The target is a cyclic nucleotide-binding domain-containing protein from Nitrospinaceae.

Target sequence: MTGIQYMKKGQVVFREGSQSDFAFIIEDGQIEVSRKRMDGNVEVLDILGKNEIFGELGMIDGGPRSATATALENSKVTLISRDDLNTMAQKDPKAWFPIVKAMSARLRRSTKREKKMIRHGSLRRSK

Starting nanobody, numbered sequentially along its chain: DVQLVESGGGLVQPGGSLRLSCAASESTEDSNIHAWYRQGPGEQRELVAVIMDEGNENYADSVKGRFTISRDNAKNMVYLLMSNLRPEDTAVYYCNRNDFSPWGQGTQVTVSS

In silico complex, binder last:
């Protein structure tokens, strides 16, 4: 069963490394997705708005949360469990399409960011 | 860090009841999502019940109608009332919330005659 959850501005929805049994669809508001780099600094991976999904990766592959999700403003989200999605997808396989689309978009953004870092990494070698 | 500690497990006969408790070491005002999981012998951990906003609960099909999740915000407690227990409910039960990384030790529930 899906459920509605309200998040206050600044509230952490989930932390990198935590349990990943739910995905979230943004009904209203904005969610920041970030991770901690090896040097300890926080890298913002994405800022998500209405109708976008997050938290989907660990739900699909069973791994822990790959990033931290934080509400940038008061937000309203629909919580979807893995079991609920599987049940819906058995009746209508198109239920997976929004998740596949979100993964594709995230992959494109990640690839673009990696290219930027490689170019800047070469320029950062100094003595 | 907020720690969650599970308790209330034990040995019970089929058809019996138990109430599990999940205590938080400090207020969890920033988290509205609490869940119970279980892991049986040789099985992967599975979601059993979740409580979100007031009155917004969901259950695995295997426990619907037998288990009830609830919470007492004044005491920072989350409960799982298990009724009409069956041998297949035998597992270590864990509570968690969506913004915690570590699992607790869990509480063993054994349903056996």
């Amino acid at each position: 069963m899906t459920g509605i959850q309200y998040m206050k501005k600044g509230q952490v929805v989930f932390r990198e490394g935590s349990q990943s049994d739910f995905a979230f669809i943004i009904e209203d508001g904005q969610i920041e997705v970030s991770r901690k780099r090896m040097d300890g600094n926080v890298e913002v991976l994405d800022i998500l708005g209405k109708n976008e999904i997050f938290g989907e990766l660990g739900m699909i592959d069973g791994g822990p949360r790959s990033a931290t999700a934080t509400a940038l403003e008061n937000s309203k989200v629909t919580l979807i469990s893995r079991d609920d999605l599987n049940t819906m997808a058995q009746k209508d396989p198109k239920a997976w399409f929004p998740i596949v689309k979100a993964m594709s978009a995230r992959l494109r953004r990640s690839t673009k960011r990696e290219k930027k870092m490689i170019r800047h990494g070469s320029l950062r070698r100094s003595k | 860090d907020v720690q969650l500690v599970e308790s209330g497990g034990g040995l019970v006969q089929p058809g019996g009841s138990l109430r599990l408790s999940c205590a938080a070491s400090e207020s969890t005002e920033d988290s509205n999502i609490h869940a119970w999981y279980r892991q049986g012998p040789g099985e992967q951990r599975e979601l059993v019940a979740v409580i979100m906003d007031e009155g917004n609960e969901n259950y695995a099909d295997s426990v619907k109608g037998r288990f009830t999740i609830s919470r007492d915000n004044a005491k920072n407690m989350v409960y799982l009332l298990m009724s009409n227990l069956r041998p297949e409910d035998t597992a270590v039960y864990y509570c968690n919330r969506n913004d915690f990384s570590p699992w607790g030790q869990g509480t063993q529930v054994t349903v056996s005659s």

Every structure and outcome here is a computed prediction, and none has been measured.

Q: The starting nanobody is the incumbent, the design to beat, and has no reliable pose on the target. What does D30E in CDR1 do?

A: The variant ranks about the same and is set aside. Glu30 extends the same negative charge by one carbon, and the pose remains uncertain.

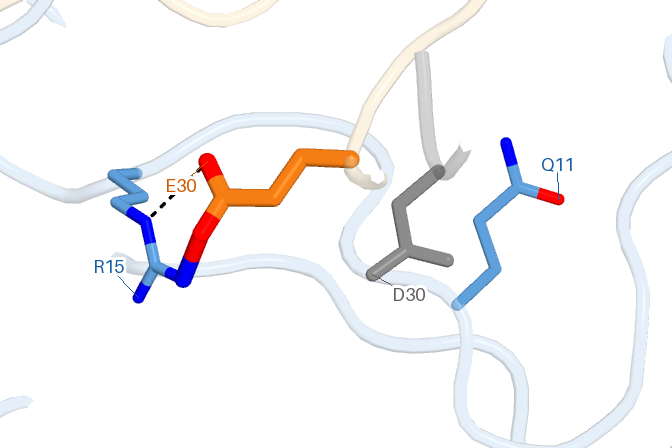
D30E is shown near target Gln11 and Arg15, with the old side chain gray, the new one orange and target residues blue. The close-ups each come from a single predicted structure, whose polar contacts are dashed; the text counts only contacts that most of the models share.

Q: Asn98 in CDR3 likewise has no dependable contacts. How does N98W fare?

A: It ranks worse. The large aromatic ring brings no settled pose, so there are no contacts to explain the decline.

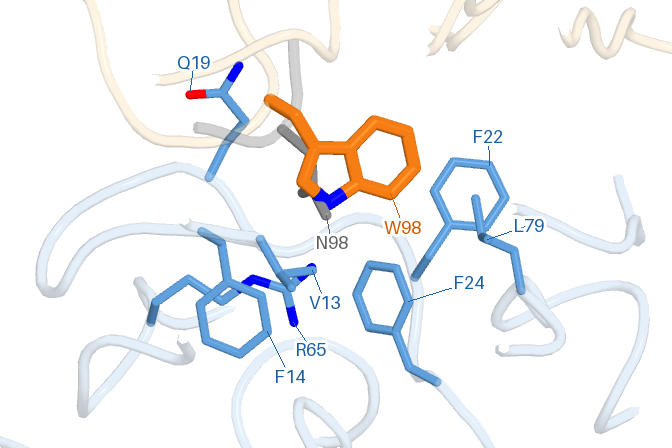
N98W is shown with target residues including Val13, Phe14 and Phe22.

Q: What about N98D, which gives that same unplaced residue a negative charge at similar size?

A: The ranking holds level and the pose stays unresolved. The starting design remains the incumbent.

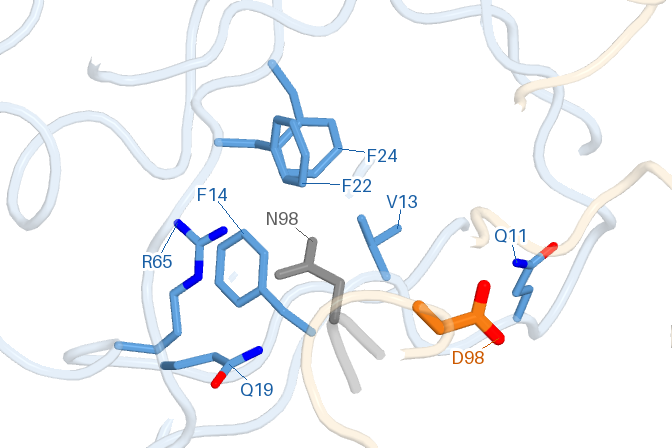
N98D is shown with target residues including Val13, Gln19 and Arg65.

Q: Asp53 in CDR2 has no trustworthy contacts either. What follows from D53S?

A: This variant ranks better and becomes the incumbent. A defined pose appears, with Ser53 lying against target Gln5 and Tyr6. It hydrogen-bonds to Gln5 through both backbone and side chain, and also to the backbone of Tyr6. A small, neutral hydroxyl probably fits against this strand where a carboxylate would be costly to bury.

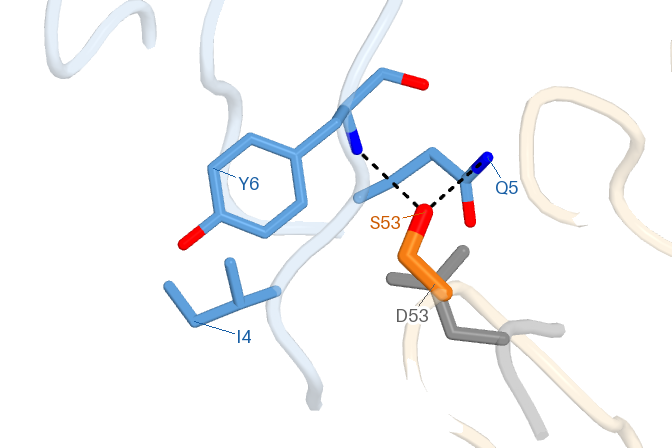
D53S is shown with target Ile4, Gln5 and Tyr6.

Q: Asn56 in CDR2 only grazes target Ile4. How does N56L compare?

A: There is no real change, and Asn56 stays. Leu56 also just brushes Ile4, apparently too lightly for its hydrophobic side chain to count.

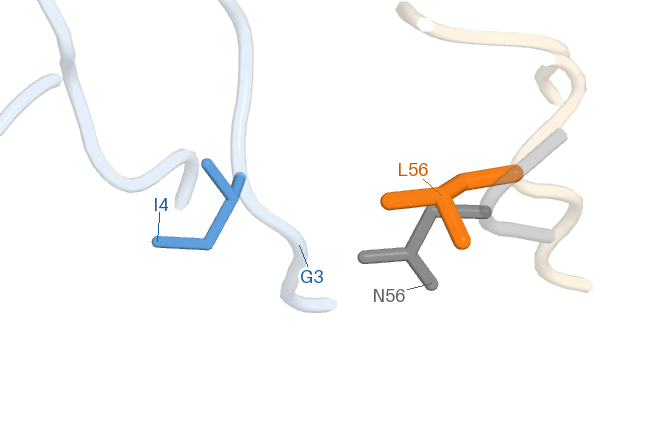
N56L is shown with target Gly3 and Ile4.

Q: Ser53 hydrogen-bonds to target Gln5 and Tyr6. What happens with S53V?

A: The variant ranks far worse, and the pose becomes unreliable again. Valine has no hydroxyl and branches close to the backbone, so it likely both forfeits hydrogen bonds and crowds the strand.

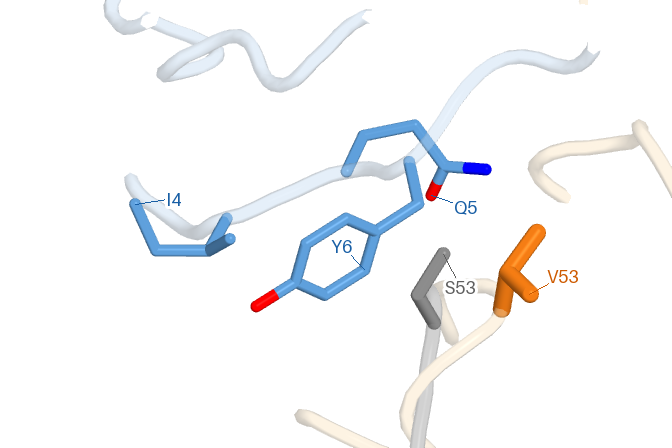
S53V is laid onto the earlier design's pose beside target Ile4, Gln5 and Tyr6.

Q: Met52 in CDR2 rests against target Gly3 and Leu79. What is the effect of M52T?

A: It ranks far worse, with no dependable pose left. Threonine is shorter and more polar, and probably cannot reach the surface that the flexible, hydrophobic methionine covers.

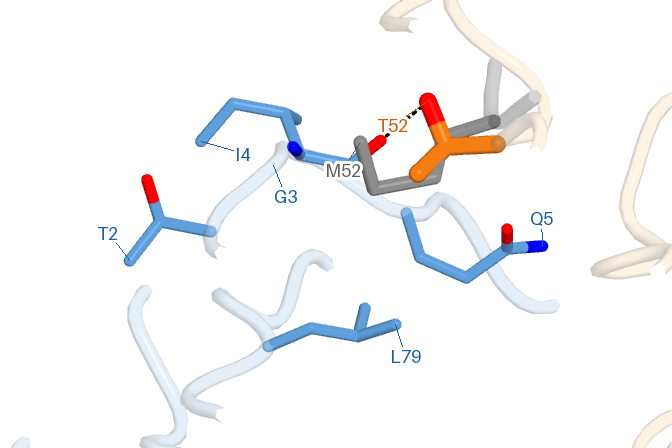
M52T is shown with target residues including Gly3 and Leu79.

Q: Phe100 in CDR3 lies against target Arg15. Where does F100I land?

A: It ranks better and is carried forward. Ile100 gives up Arg15 and only skims target Ser18, while the binder's Asn98 gains a hydrogen bond to the backbone of target Val12. The benefit may be indirect, with a smaller side chain letting the loop settle differently.

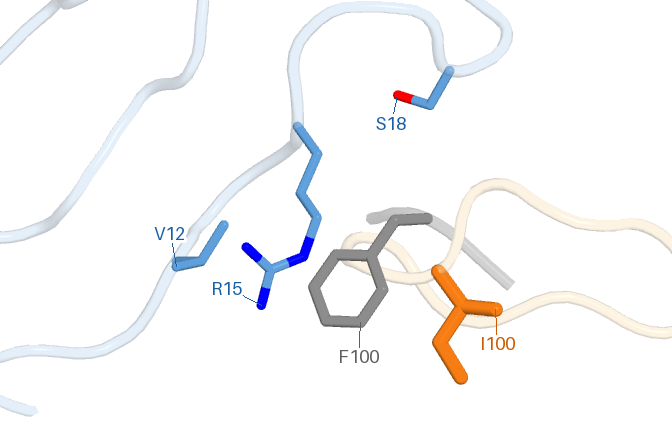
F100I is shown with target Val12, Arg15 and Ser18.

Q: Ser101 in CDR3 sits against target Ser18. Does S101T make a difference?

A: Hardly any, so the incumbent stands. Thr101 keeps the same contact, and its extra methyl group seems to add nothing useful.

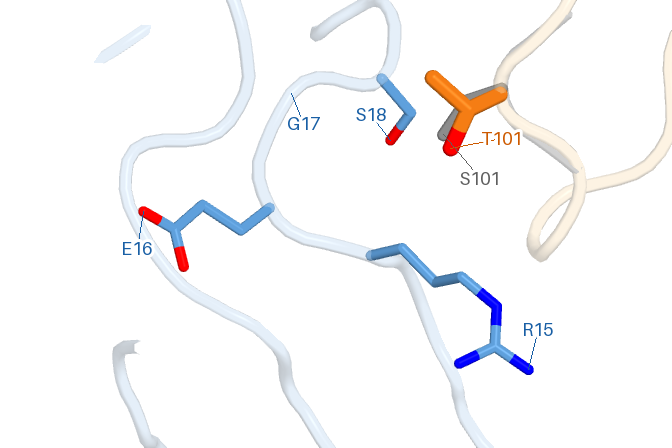
S101T is shown with target Arg15, Glu16, Gly17 and Ser18.

Q: Val50 in CDR2 nestles against target Met1 and Phe22. How does V50Y turn out?

A: The result ranks far worse. Tyr50 hydrogen-bonds to the Met1 backbone and touches Phe22 and Leu79, and the binder's Tyr37 picks up target Gln19. However, the binder loses Leu47's contact with Met1, along with Ser53's packing and Asp30's backbone hydrogen bond at target Gln5. The bulky ring probably wedges the surfaces out of alignment, costing more than it adds.

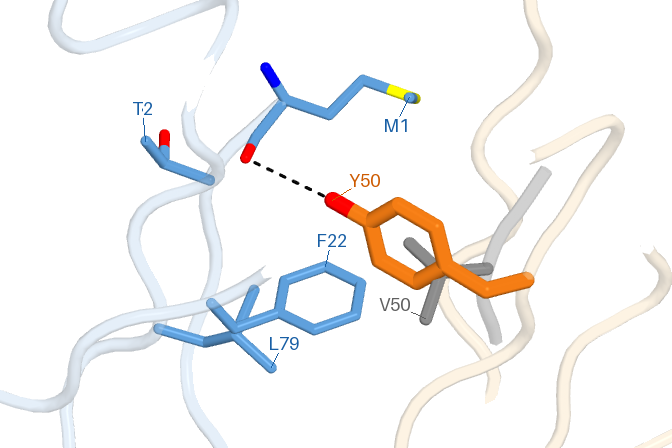
V50Y is shown with target Met1, Thr2, Phe22 and Leu79.

Q: Ser53 bonds to target Gln5 and the backbone of Tyr6. What does S53N do?

A: It ranks worse, and serine stays. Asn53 preserves the packing and the bonds involving backbone atoms, but loses the side-chain hydrogen bond to Gln5. Taken with aspartate and valine, this suggests that the site favors a side chain that is very small as well as neutral and polar.

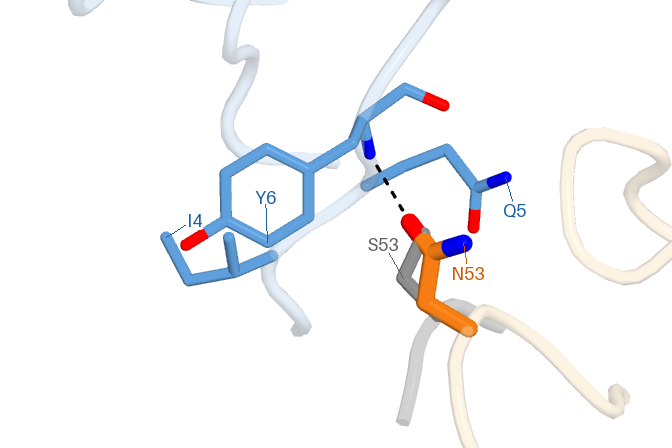
S53N is shown with target Ile4, Gln5 and Tyr6.

Q: Ser31 in CDR1 touches target Lys8, bonds through its backbone to Gln5 and Gln11, and adds a side-chain hydrogen bond to Gln11. What comes of S31Y?

A: The variant ranks worse. Tyr31 keeps the backbone bonds and spreads over target Tyr6, Met7 and Lys8, but the side-chain bond to Gln11 disappears. The binder's Asn98 and Asp99 also lose touch with target Val12. The broader packing apparently cannot repay these losses.

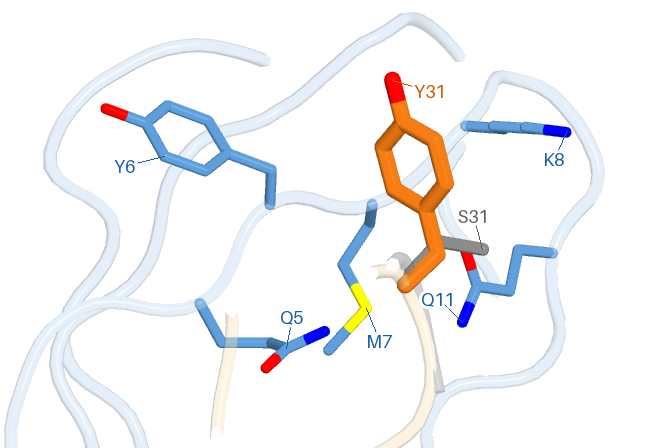
S31Y is shown with target Gln5, Tyr6, Met7, Lys8 and Gln11.

Q: Asn58 in CDR2 contacts target Met1 and hydrogen-bonds to the backbone of Thr2. How does N58D rank?

A: It ranks better and takes over as incumbent. Asp58 keeps both contacts, and the binder's Asn56 gains a hydrogen bond to the backbone of target Ile4. Yet Asp58 sits near the like charge of target Asp84, Asp30 loses its backbone bond to target Gln5, and Asn98 and Asp99 release target Val12. Firmer anchoring of CDR2 may contribute, but this mixed picture does not clearly explain the gain.

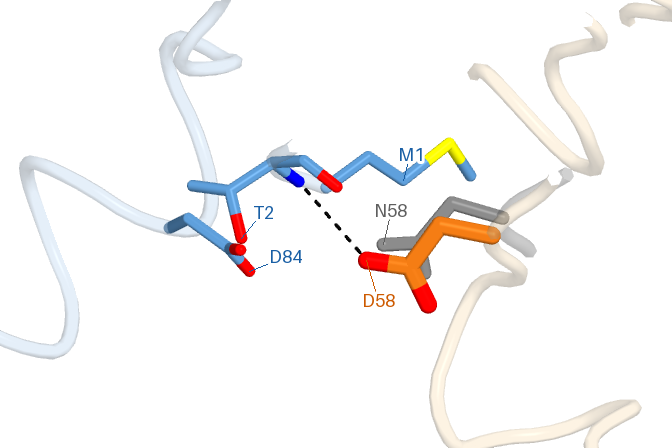
N58D is shown with target Met1, Thr2 and Asp84.

Q: Glu54 in CDR2 makes only glancing contact with target Tyr6. What is the result of E54D?

A: It ranks far worse, and no reliable pose survives. So faint a contact does not account for this. The shorter side chain might disturb the loop around Ser53, or hold its charge too near the interface.

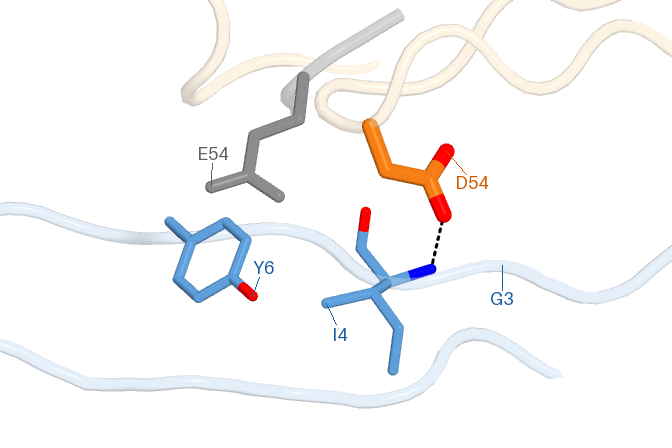
E54D is shown with target Gly3, Ile4 and Tyr6.

Q: Tyr59 in CDR2 just brushes target Met1. What does Y59L change?

A: The ranking is essentially unmoved, and tyrosine is retained. Leu59 touches Met1 just as lightly, suggesting that the ring contributes little there.

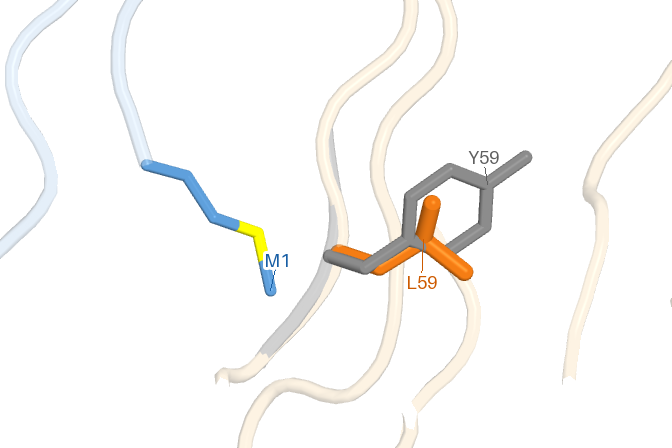
Y59L is shown with target Met1.

Q: Ser31 hydrogen-bonds to target Gln5 and Gln11 and leans on Lys8. How does S31T do?

A: It comes out about even and is not adopted. Thr31 keeps all the hydrogen bonds and adds contact with target Tyr6. Unlike tyrosine, it holds a hydroxyl close to the backbone, which seems to be what Gln11 requires.

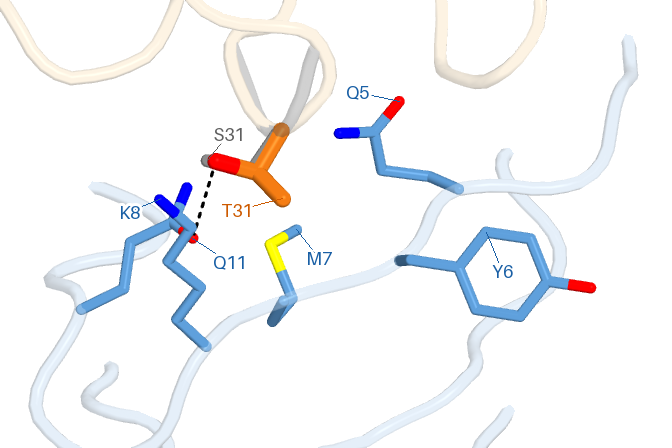
S31T is shown with target Gln5, Tyr6, Met7, Lys8 and Gln11.

Q: Tyr59 has only its faint contact with target Met1. What about removing its hydroxyl with Y59F?

A: Again the variant ranks level, and the incumbent stays. Phe59 grazes Met1 as tyrosine and leucine do, consistent with a tolerant position at the rim.

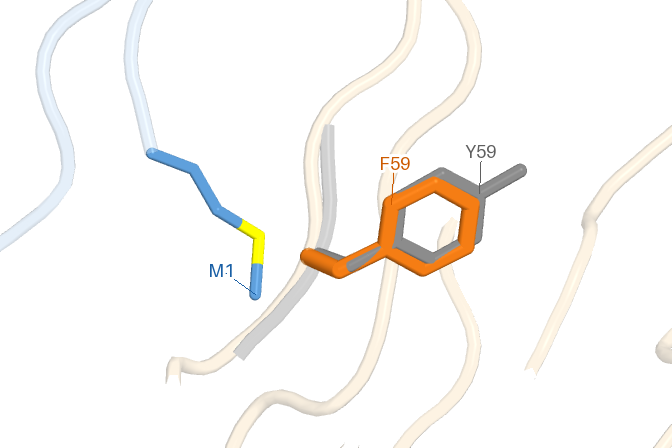
Y59F is shown with target Met1.

Q: Ser101 rests on target Ser18. What happens when S101G removes its side chain?

A: No clear difference emerges, and serine remains. Gly101 makes only slight contact with Ser18. Since threonine is also neutral here, this contact probably matters little.

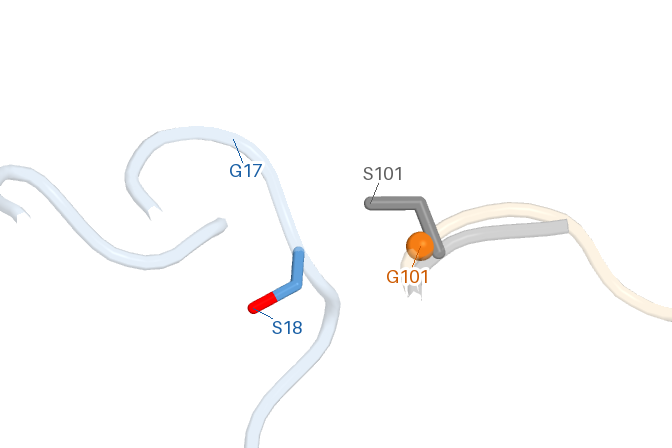
S101G is shown with target Gly17 and Ser18.

The best design overall carries D53S, F100I and N58D. It ranks far better than the start, although confidence in its predicted interface is only moderate.

Final sequence: DVQLVESGGGLVQPGGSLRLSCAASESTEDSNIHAWYRQGPGEQRELVAVIMSEGNEDYADSVKGRFTISRDNAKNMVYLLMSNLRPEDTAVYYCNRNDISPWGQGTQVTVSS

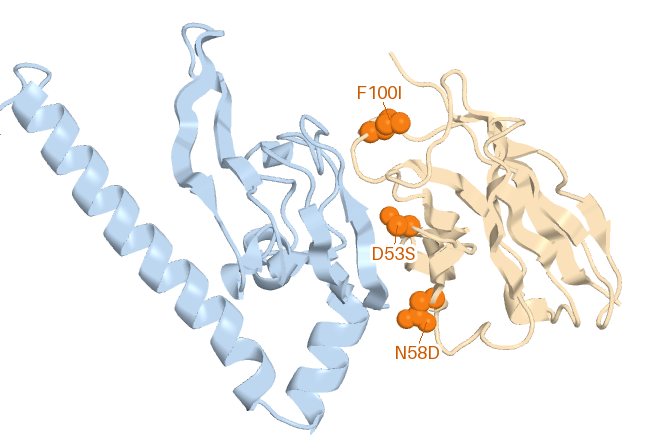
The final complex is shown with the target pale blue, the binder pale orange and the side chains that differ from the start as orange spheres.

The predictions favor a binder that hydrogen-bonds along the target's N-terminal stretch, from Thr2 to Gln11. Serine suits binder position 53, facing Gln5 and Tyr6, and serine or threonine suits position 31, facing Gln11. Aspartate is preferred to asparagine at 58, beside the Thr2 backbone, while binder Asn56 bonds to the Ile4 backbone.

Alongside these bonds, the target's Met1, Phe22, Phe24 and Leu79 take hydrophobic packing from binder Ile33, Leu47, Val50 and Met52. Position 50 appears to need a compact side chain and 52 a long one, and isoleucine is favored over phenylalanine at 100.

Other modelled contacts are not tested by substitution in this pose. Binder Glu29 forms a salt bridge with target Lys8, and Asp99 rests on target Phe14. Binder Tyr37, Asn98 and Trp103 hydrogen-bond to target Asp21, the Val13 backbone and Gln19, respectively.

The predictions argue against bulky aromatics at binder positions 31 and 50, against aspartate, valine or asparagine at 53, and against shortening Met52 or Glu54. Positions 59 and 101 tolerate the substitutions tried but gain nothing from them.